# Mutating an antibody Fv against a phosphopantetheine-binding protein

The target was a phosphopantetheine-binding protein from Streptomycetaceae.

Target (residues written without a prefix): MTDTPTPAPAPTTGPAPTGVSTELRTAVAAAIGTEPTAIAPDDNLVHLGLGSLEMMRLATRWRRDGRPVSFRTLAADPTLTAWQRHLDTLTPAPAPGQEPA

Starting Fv (heavy chain H: and light chain L:, each numbered sequentially): VH: EVQLVESGGGLVQPGGSLRLSCVASGLTSGDYFLSWVRQAPGKGLEWVSAIHVDIDYPYYSDSVKGRFTISRDSSMNTLYLQMDSLRVEDTAVYFCARLQYYDNDPSDTISVAFDYWGQGTLVTVSS VL: QSVVTQPPSVSAAPGQKVTISCSGGSFTVGRYGVSWYQQLPGTAPKLLIYDNNKRPSGIPDRFSGSKSGTSATLDITGLQTGDEADYYCGTPGRGDPLNVFGGGTKLTVL

This is the structural model for those sequences.
């Protein structure tokens, strides 16, 4: 046993088995004006009140943060599940265990 | 600097088609749209269509959706408006304009503004 | 029936002040920034104000904008005969429209 404290499990960089991160859920909920827990992973975000300009704002902010999202992909399938999958292909930040096999 | 020059206006019968062009120069990359705004004789301004230059995604007003198609040829710095199934109420001066996007992070405020305009091209739909 | 409304006309004498209103709702003027445009007779519009109260380079400070709630205003002070024009406000619409214009206000300098 090392002299260091027992390491806590590495912070997970991915969400639980649903695949939807707290970051994404929180950002979309704020854009709609609702609570993150009110959005099911496969809910149609447009039907929940996400407008074209709010979607553009999210895409623009992600691009400024170095995540070059495809707006066509976001618009084609406006669900948290689909958006998280797309974002996962773009996230550059290195994190342990980020991409489980 | 930024210049927008429209062409392609003219006289056309109802049900006809016309293609407008706008040659753009002095534009840089960024978060903006190229857009068409029209003004019927003696009337106010009406936004018609826009396309985001980096995403290449089109937007349309309800009044033209399904009849007009906006597109770009970035290699020639040219914006197009294909107008099909033209109606008398489409008679207007059509302006090409840049629609600049502003996101006031961290505030909730989004805004847009038409900061550059062409001189317009007249479309007359008449029998 | 415009989502965003303006008075059809205003007038004042040279040197005076006018205020032009732009009234919308909670999903237009109340949610998004407002822009203002001047259209001199026979010309293309010109941007006067963006993002509620900001002036592009070259616009004199006698043009100013503000917003409160669902209403925005354009103030023009020190009126000149060259200010006779149509004035439009614009703001995003809810959902699909990237911009909706008010109906326009004709300014007459008497």
């Amino acid at each position: 046993m090392t002299d260091t404290p027992t390491p806590a499990p590495a912070p997970t960089t991915g969400p639980a088995p649903t695949g939807v991160s707290t970051e994404l859920r929180t950002a979309v909920a704020a854009a709609i004006g609702t609570e993150p827990t009110a959005i099911a992973p496969d809910d149609n975000l447009v039907h929940l009140g996400l407008g074209s300009l709010e979607m553009m704002r999210l895409a623009t902010r992600w691009r400024r943060d170095g995540r070059p999202v495809s707006f066509r992909t976001l618009a084609a399938d406006p669900t948290l599940t689909a958006w998280q999958r797309h974002l996962d292909t773009l996230t550059p930040a290195p994190a342990p265990g980020q991409e489980p096999a | 600097e930024v210049q927008l020059v429209e062409s392609g206006g003219g006289l056309v019968q109802p049900g006809g088609s016309l293609r407008l062009s706008c040659v753009a120069s002095g534009l840089t990359s960024g978060d903006y749209f190229l857009s068409w705004v029209r003004q019927a004789p003696g009337k106010g301004l009406e936004w018609v269509s826009a396309i985001h230059v980096d995403i290449d995604y089109p937007y349309y007003s309800d009044s033209v959706k399904g009849r007009f198609t906006i597109s770009r040829d970035s290699s020639m710095n040219t914006l197009y408006l294909q107008m099909d199934s033209l109606r008398v109420e489409d008679t207007a001066v059509y302006f090409c304009a840049r629609l600049q996007y502003y996101d006031n992070d961290p505030s909730d405020t989004i805004s847009v503004a038409f900061d550059y305009w062409g001189q317009g091209t007249l479309v007359t739909v008449s029998s | 029936q415009s989502v965003v409304t303006q008075p059809p006309s205003v007038s004042a004498a040279p040197g005076q002040k006018v205020t032009i209103s732009c009234s919308g709702g909670s999903f237009t003027v109340g949610r998004y920034g407002v822009s203002w445009y001047q259209q001199l007779p026979g010309t293309a519009p010109k941007l006067l104000i963006y993002d509620n109260n900001k002036r592009p380079s070259g616009i004199p400070d006698r043009f100013s904008g503000s917003k409160s709630g669902t209403s925005a205003t354009l103030d023009i002070t020190g009126l000149q005969t060259g200010d006779e024009a149509d004035y439009y406000c614009g703001t995003p619409g809810r959902g699909d429209p990237l911009n909706v214009f008010g109906g326009g206000t004709k300014l007459t300098v008497l």

All structures were computed, so every binding effect is a prediction rather than a measurement.

## D to E at position H:105, G to H at L:95

H:D105 formed a salt bridge with R61, and the backbone of L:G95 hydrogen-bonded to S52. The mutant was predicted to outbind the starting design and became the parent sequence. H:E105 paired with both R61 and R64, while L:H95 made no stable contact. Glutamate's extra methylene probably brought the second arginine within reach, though neither mutation was tested alone.

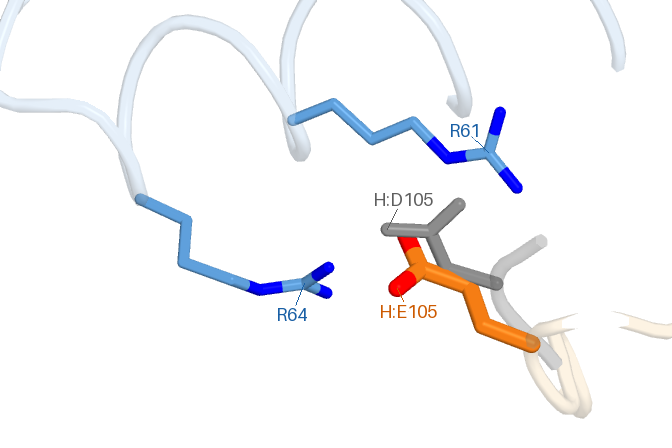
D to E at H:105 with R61 and R64, showing the old side chain in gray, the new one in orange and target residues in blue. Here and below, any dashes link polar atoms that lie close in one sampled model; the text follows the consensus of the predictions, so the two can differ.

## I to T at position H:110, P to W at L:92

H:I110, in CDR-H3, lay against L53, E54 and R57, and L:P92 also met L53. These mutations greatly loosened the predicted grip. H:T110 kept only R57, L:W92 contacted S52 and L53, and the binder shifted, losing CDR-H2 contacts with F71, R72 and A75. Less nonpolar cover for L53, or crowding by tryptophan, may have been responsible.

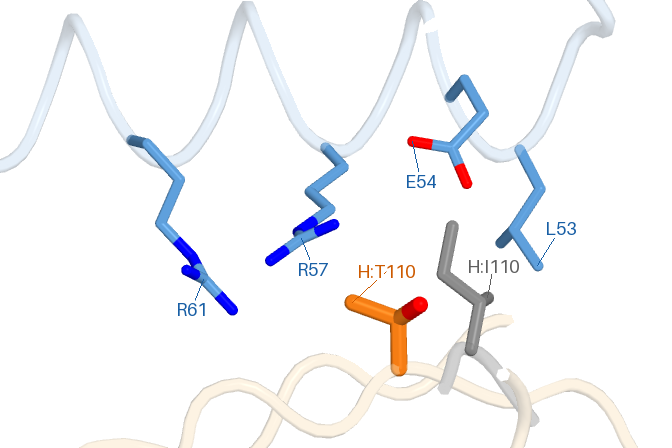
I to T at H:110 with L53, E54, R57 and R61.

## Y to F at position H:57, I to S at H:110

H:Y57 rested on F71 and A75, while H:I110 spanned L53, E54 and R57. Following the mutations, predicted binding was reduced. H:F57 had no lasting contact despite keeping the ring, and H:S110 only grazed L53 and R57. Serine was probably too small and polar to replace isoleucine.

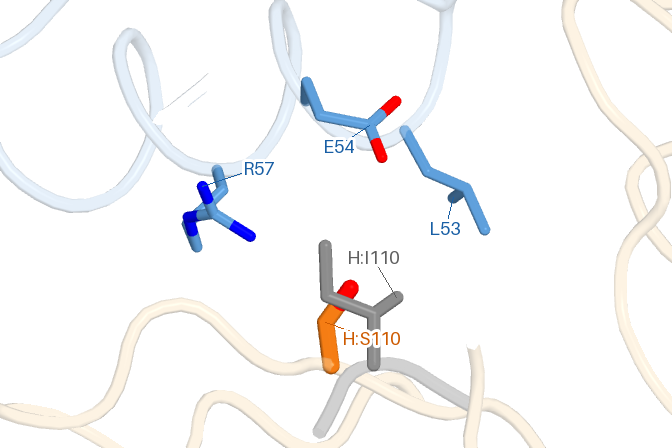
I to S at H:110 with L53, E54 and R57.

## Y to A at position H:59, L to V at L:98

H:Y59 leaned on S52 and F71, and L:L98 on L53. With both shortened, binding was expected to weaken. H:A59 lost its contacts, L:V98 hardly reached L53, and the pose moved, breaking the salt bridge between H:D103 and R61. The larger side chains may have helped hold the binder's orientation.

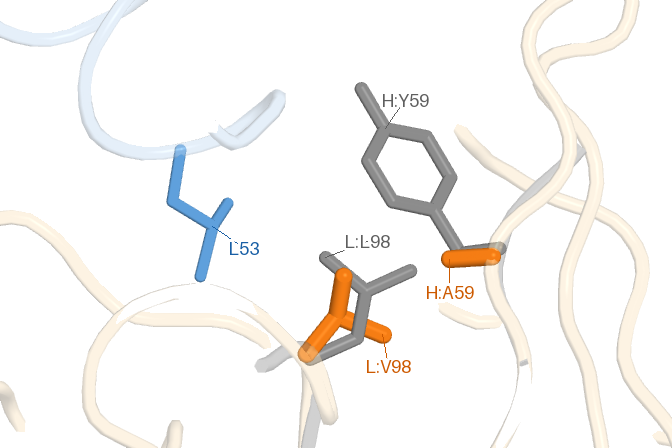
Y to A at H:59 and L to V at L:98 with L53, the old binder overlaid on the new pose.

## D to Y at position H:31, Y to R at H:101, R to W at L:31, Y to K at L:32

H:D31 brushed T60 and R64, and H:Y101 contacted L53. L:R31 bonded to the G49 backbone and paired with E54, while L:Y32 touched L53 and hydrogen-bonded to E54. This mutant was a heavy loser in predicted binding. It could not be placed reliably, so its contacts were unknown, but replacing both polar partners of E54 plausibly contributed.

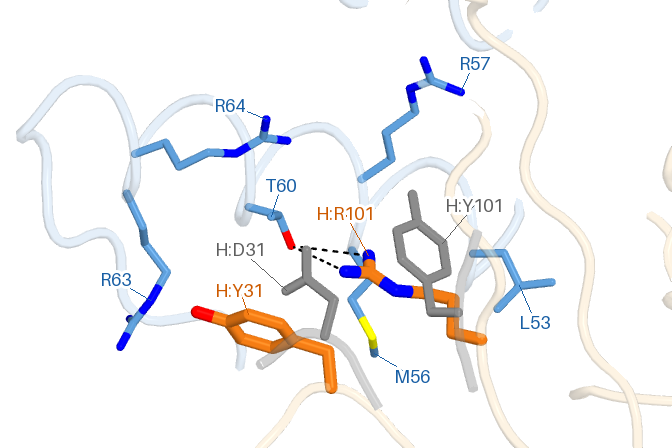
Y to R at H:101 and D to Y at H:31 with L53, M56, R57, T60, R63 and R64.

## H to R at position H:52, Y to H at H:59, D to N at H:108, P to D at L:97

H:H52 sat against M56, and H:Y59 against S52 and F71. H:D108 had a backbone hydrogen bond with R57, and L:P97 skimmed S52 and L53. The modelled interaction was favoured in this mutant, which became the parent sequence.

H:R52 kept M56, and H:N108 added a second hydrogen bond to R57. H:H59 only brushed S52, and L:D97 had no stable contact. Elsewhere, L:H95 gained a backbone bond with S52, while L:Y32 left L53. The added hydrogen bonds may have outweighed the lost packing, but no single mutation could be credited.

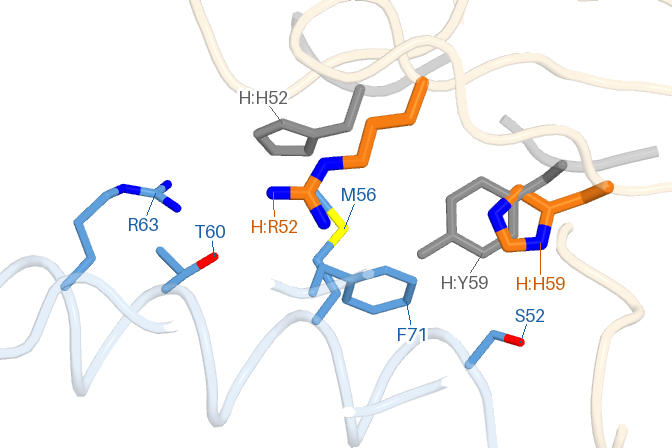
H to R at H:52 and Y to H at H:59 with S52, M56, T60, R63 and F71.

## F to I at position H:33, I to W at H:110

H:F33 contacted M56, and H:I110 still covered L53, E54 and R57. The mutant was predicted to fall far short of the parent sequence. H:I33 retained M56 and H:W110 retained L53 and R57, but H:Y101 came off L53. Tryptophan may have crowded its neighbours, although these modest changes did not fully explain the loss.

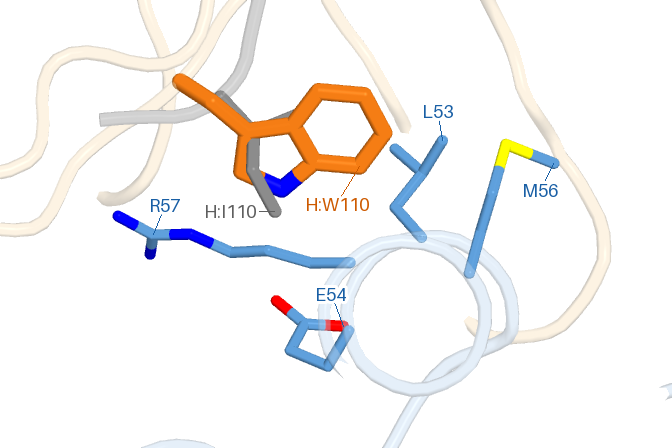
I to W at H:110 with L53, E54, M56 and R57.

## I to Y at position H:110, P to I at L:92

H:I110 and L:P92 approached L53 from the two chains. Enlarging both sharply loosened the computed grip. No trustworthy pose emerged, so overfilling of the space around L53 remained only a possible cause.

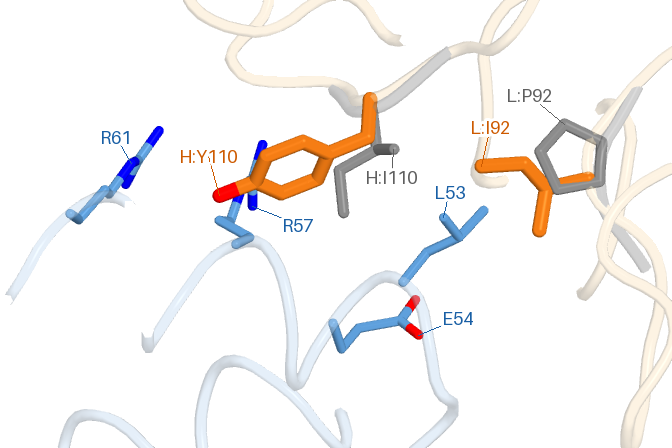
I to Y at H:110 and P to I at L:92 with L53, E54, R57 and R61, the mutant overlaid on the earlier pose.

## D to N at position H:103, R to N at L:31

H:D103 lay against R57 and formed a salt bridge with R61. L:R31 formed another with E54 and bonded to the A31 backbone. After both became asparagine, predicted binding was greatly reduced. H:N103 merely grazed R57, as L:N31 did E54. Neutral amides cannot form salt bridges, which likely accounted for the drop.

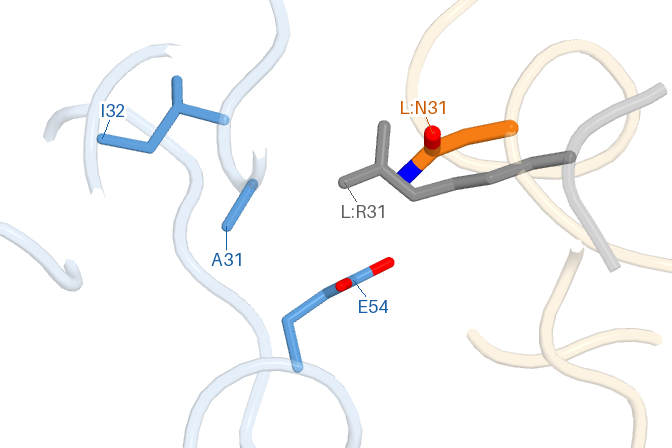
R to N at L:31 with A31, I32 and E54.

## R to E at position H:52, H to N at H:59, N to S at H:108, I to F at H:110

H:R52 touched M56, H:H59 brushed S52, H:N108 bonded twice to R57, and H:I110 spanned L53, E54 and R57. With these mutations introduced, binding was expected to weaken. H:E52 moved to F71 and H:N59 bonded to S52, but H:S108 kept only the backbone bond and H:F110 lost E54. The backbone bonds of H:I55 and H:D56 with R72 gave way to one from H:D54. Looser ties to R57 and R72 may have cost more than the new contacts returned.

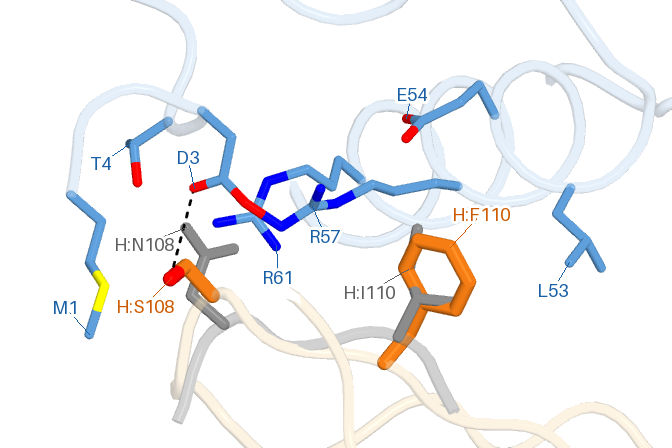
I to F at H:110 and N to S at H:108 with target residues including L53, E54 and R57, the old binder overlaid on the new pose.

## D to A at position H:103, R to N at L:31

In the parent sequence, H:D103 paired with R61 and L:R31 with E54. The mutant lost by a wide margin in predicted binding. H:A103 only skimmed T60, and L:N31 hydrogen-bonded to R57 instead. Those bonds apparently could not replace two salt bridges.

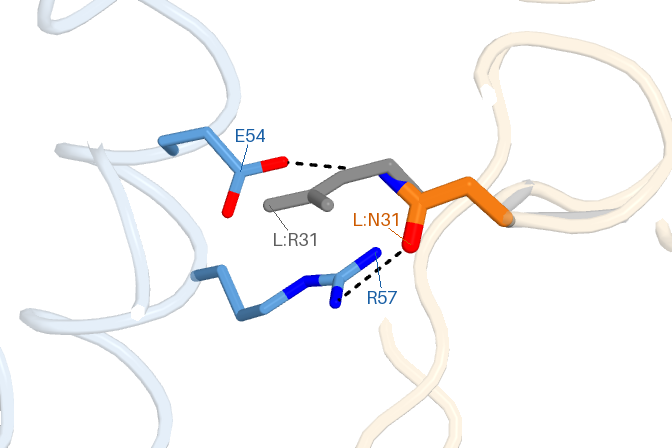
R to N at L:31 with E54 and R57, the old binder overlaid on the new pose.

## R to N at position H:52, T to V at H:109, I to F at H:110, R to A at L:31

H:R52 met M56, H:T109 grazed R57, H:I110 covered L53, E54 and R57, and L:R31 held E54 and the A31 backbone. The modelled interaction was strongly disfavoured. Without a dependable pose the cause was uncertain, though bulk at H:110 and lost charge at L:31 were both candidates.

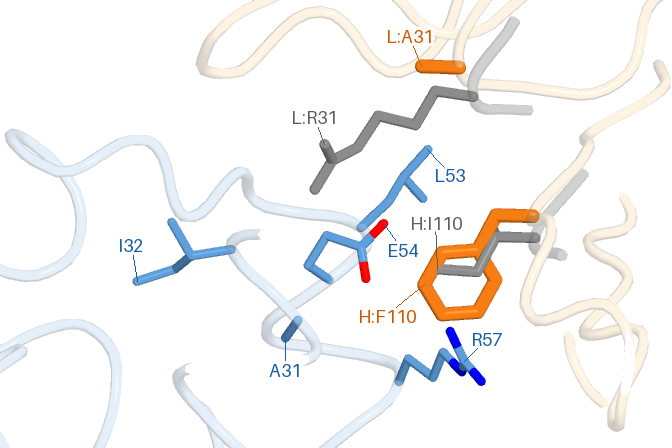
I to F at H:110 and R to A at L:31 with A31, I32, L53, E54 and R57.

## R to N at position H:52, R to H at L:31

H:R52 lay on M56, while L:R31 reached E54 and the A31 backbone. The mutant was predicted to underperform the parent sequence. H:N52 scarcely reached M56, and L:H31 kept a hydrogen bond to E54 without the salt bridge. That bond may have softened the loss compared with the other replacements of L:R31.

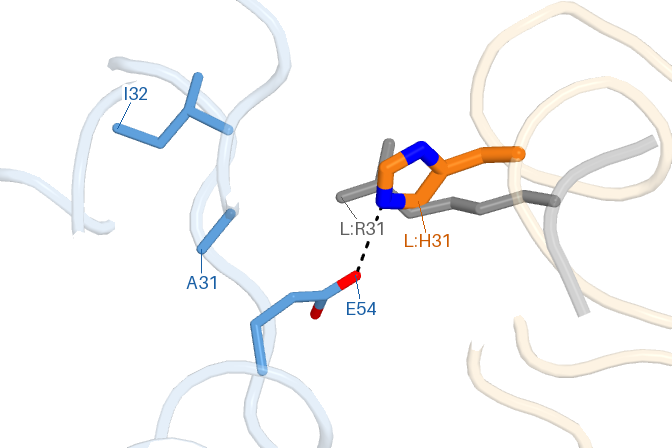
R to H at L:31 with A31, I32 and E54.

## D to M at position H:31, P to Y at H:106

H:D31, in CDR-H1, rested against M56, and H:P106 had no stable contact. The mutations tightened the predicted grip, and both entered the parent sequence. H:M31 still met M56, and a nonpolar side chain probably suited that neighbour better than a carboxylate. H:Y106 made no lasting contact, but an indirect contribution could not be excluded.

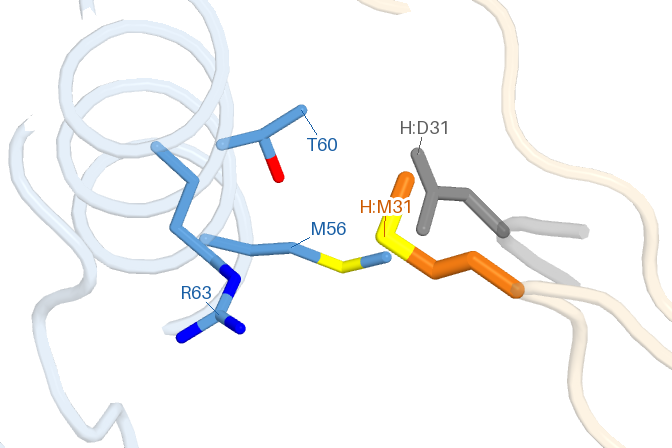
D to M at H:31 with M56, T60 and R63.

## T to N at position L:28, R to A at L:94

Neither L:T28 in CDR-L1 nor L:R94 in CDR-L3 consistently touched the target. Following the mutations, predicted binding was essentially unaltered, and the parent sequence was kept. The new residues also lacked stable contacts, which likely explained the tolerance.

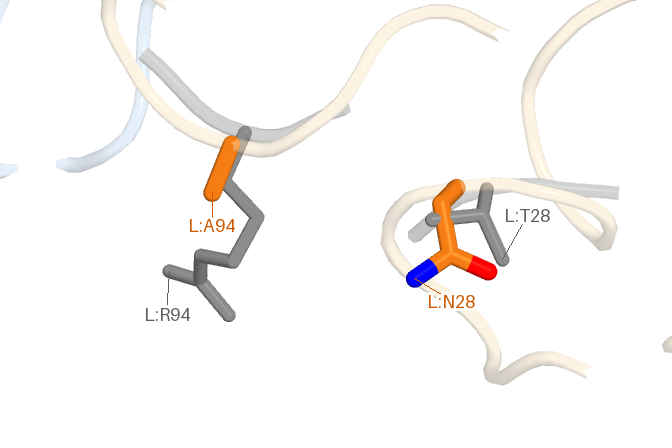
T to N at L:28 and R to A at L:94, with no target residue near enough to draw.

## A to S at position H:113, R to A at L:94

H:A113 in CDR-H3, like L:R94, had no regular partner on the target. With these mutations, binding was expected to stay about the same, and neither was carried forward. Neither new residue engaged the target, so the added hydroxyl and lost charge apparently mattered little.

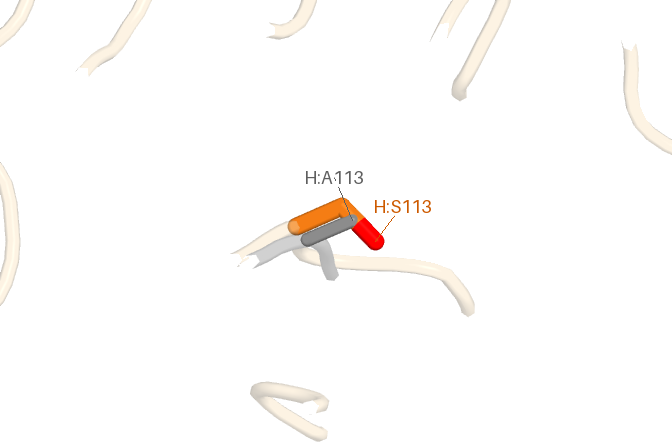
A to S at H:113, with no target residue near enough to draw.

## D to P at position H:103, E to L at H:105

H:D103 touched R57 and paired with R61, and H:E105 paired with R64. This mutant was a severe loser in predicted binding. Neither replacement held a contact, and the binder shifted, giving up packing on L53, F71 and R72. The two acids had probably anchored CDR-H3, and proline may also have distorted the loop.

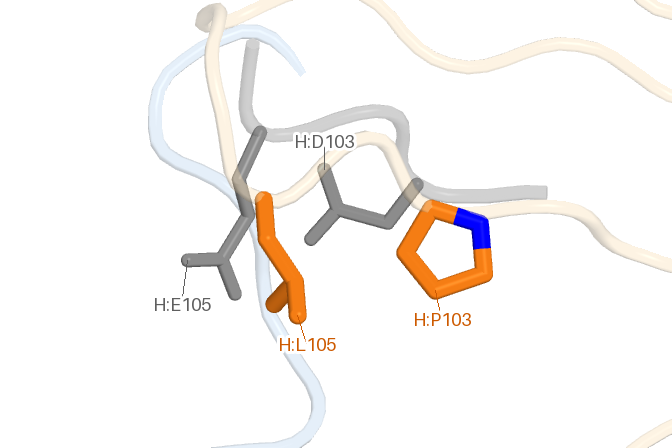
E to L at H:105 and D to P at H:103, the old binder overlaid on the new pose, with no target residue near enough to draw.

## The resulting sequence and the target's preferences

The best design was the mutant that introduced H:M31 and H:Y106. It also carried H:R52, H:H59, H:E105, H:N108, L:H95 and L:D97, and was predicted to bind far better than the starting Fv, with a confidently modelled interface.

Final Fv: VH: EVQLVESGGGLVQPGGSLRLSCVASGLTSGMYFLSWVRQAPGKGLEWVSAIRVDIDYPHYSDSVKGRFTISRDSSMNTLYLQMDSLRVEDTAVYFCARLQYYDNEYSNTISVAFDYWGQGTLVTVSS VL: QSVVTQPPSVSAAPGQKVTISCSGGSFTVGRYGVSWYQQLPGTAPKLLIYDNNKRPSGIPDRFSGSKSGTSATLDITGLQTGDEADYYCGTPGRHDDLNVFGGGTKLTVL

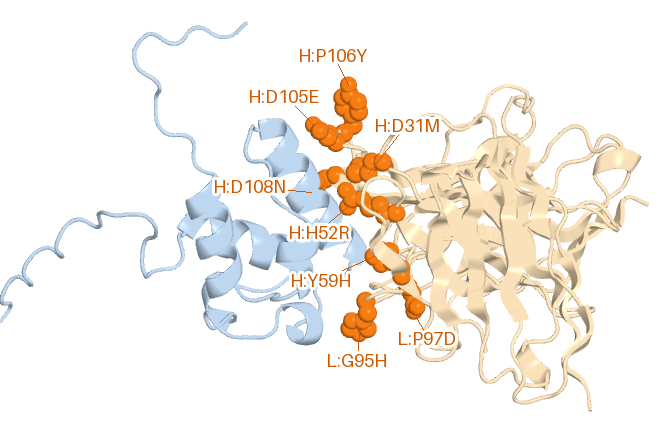
The whole final complex, with the target pale blue, the binder pale orange and side chains that differ from the start as orange spheres.

Mutations always came in groups, so preferences at single positions were inferred. The predictions favoured close nonpolar packing on L53 from H:Y101, H:I110, H:V112, L:P92 and L:L98, and on M56 from H:M31, H:F33 and the long side chain of H:R52. Around this core they favoured complementary charges: acids at H:103 and H:105 for R61 and R64, and arginine at L:31, supported by L:Y32, for E54. H:I55 and H:Y57 covered F71, while hydrogen bonds tied H:I55 and H:D56 to R72, H:N108 to R57, and L:H95 and L:D96 to S52.

The predictions argued against removing the charge at H:103 or L:31, enlarging L:P92, or trimming H:59 and L:98 together. They also favoured keeping a medium-sized aliphatic side chain at H:110, since every mutant that exchanged its isoleucine for a small polar or large aromatic residue was predicted to bind less well.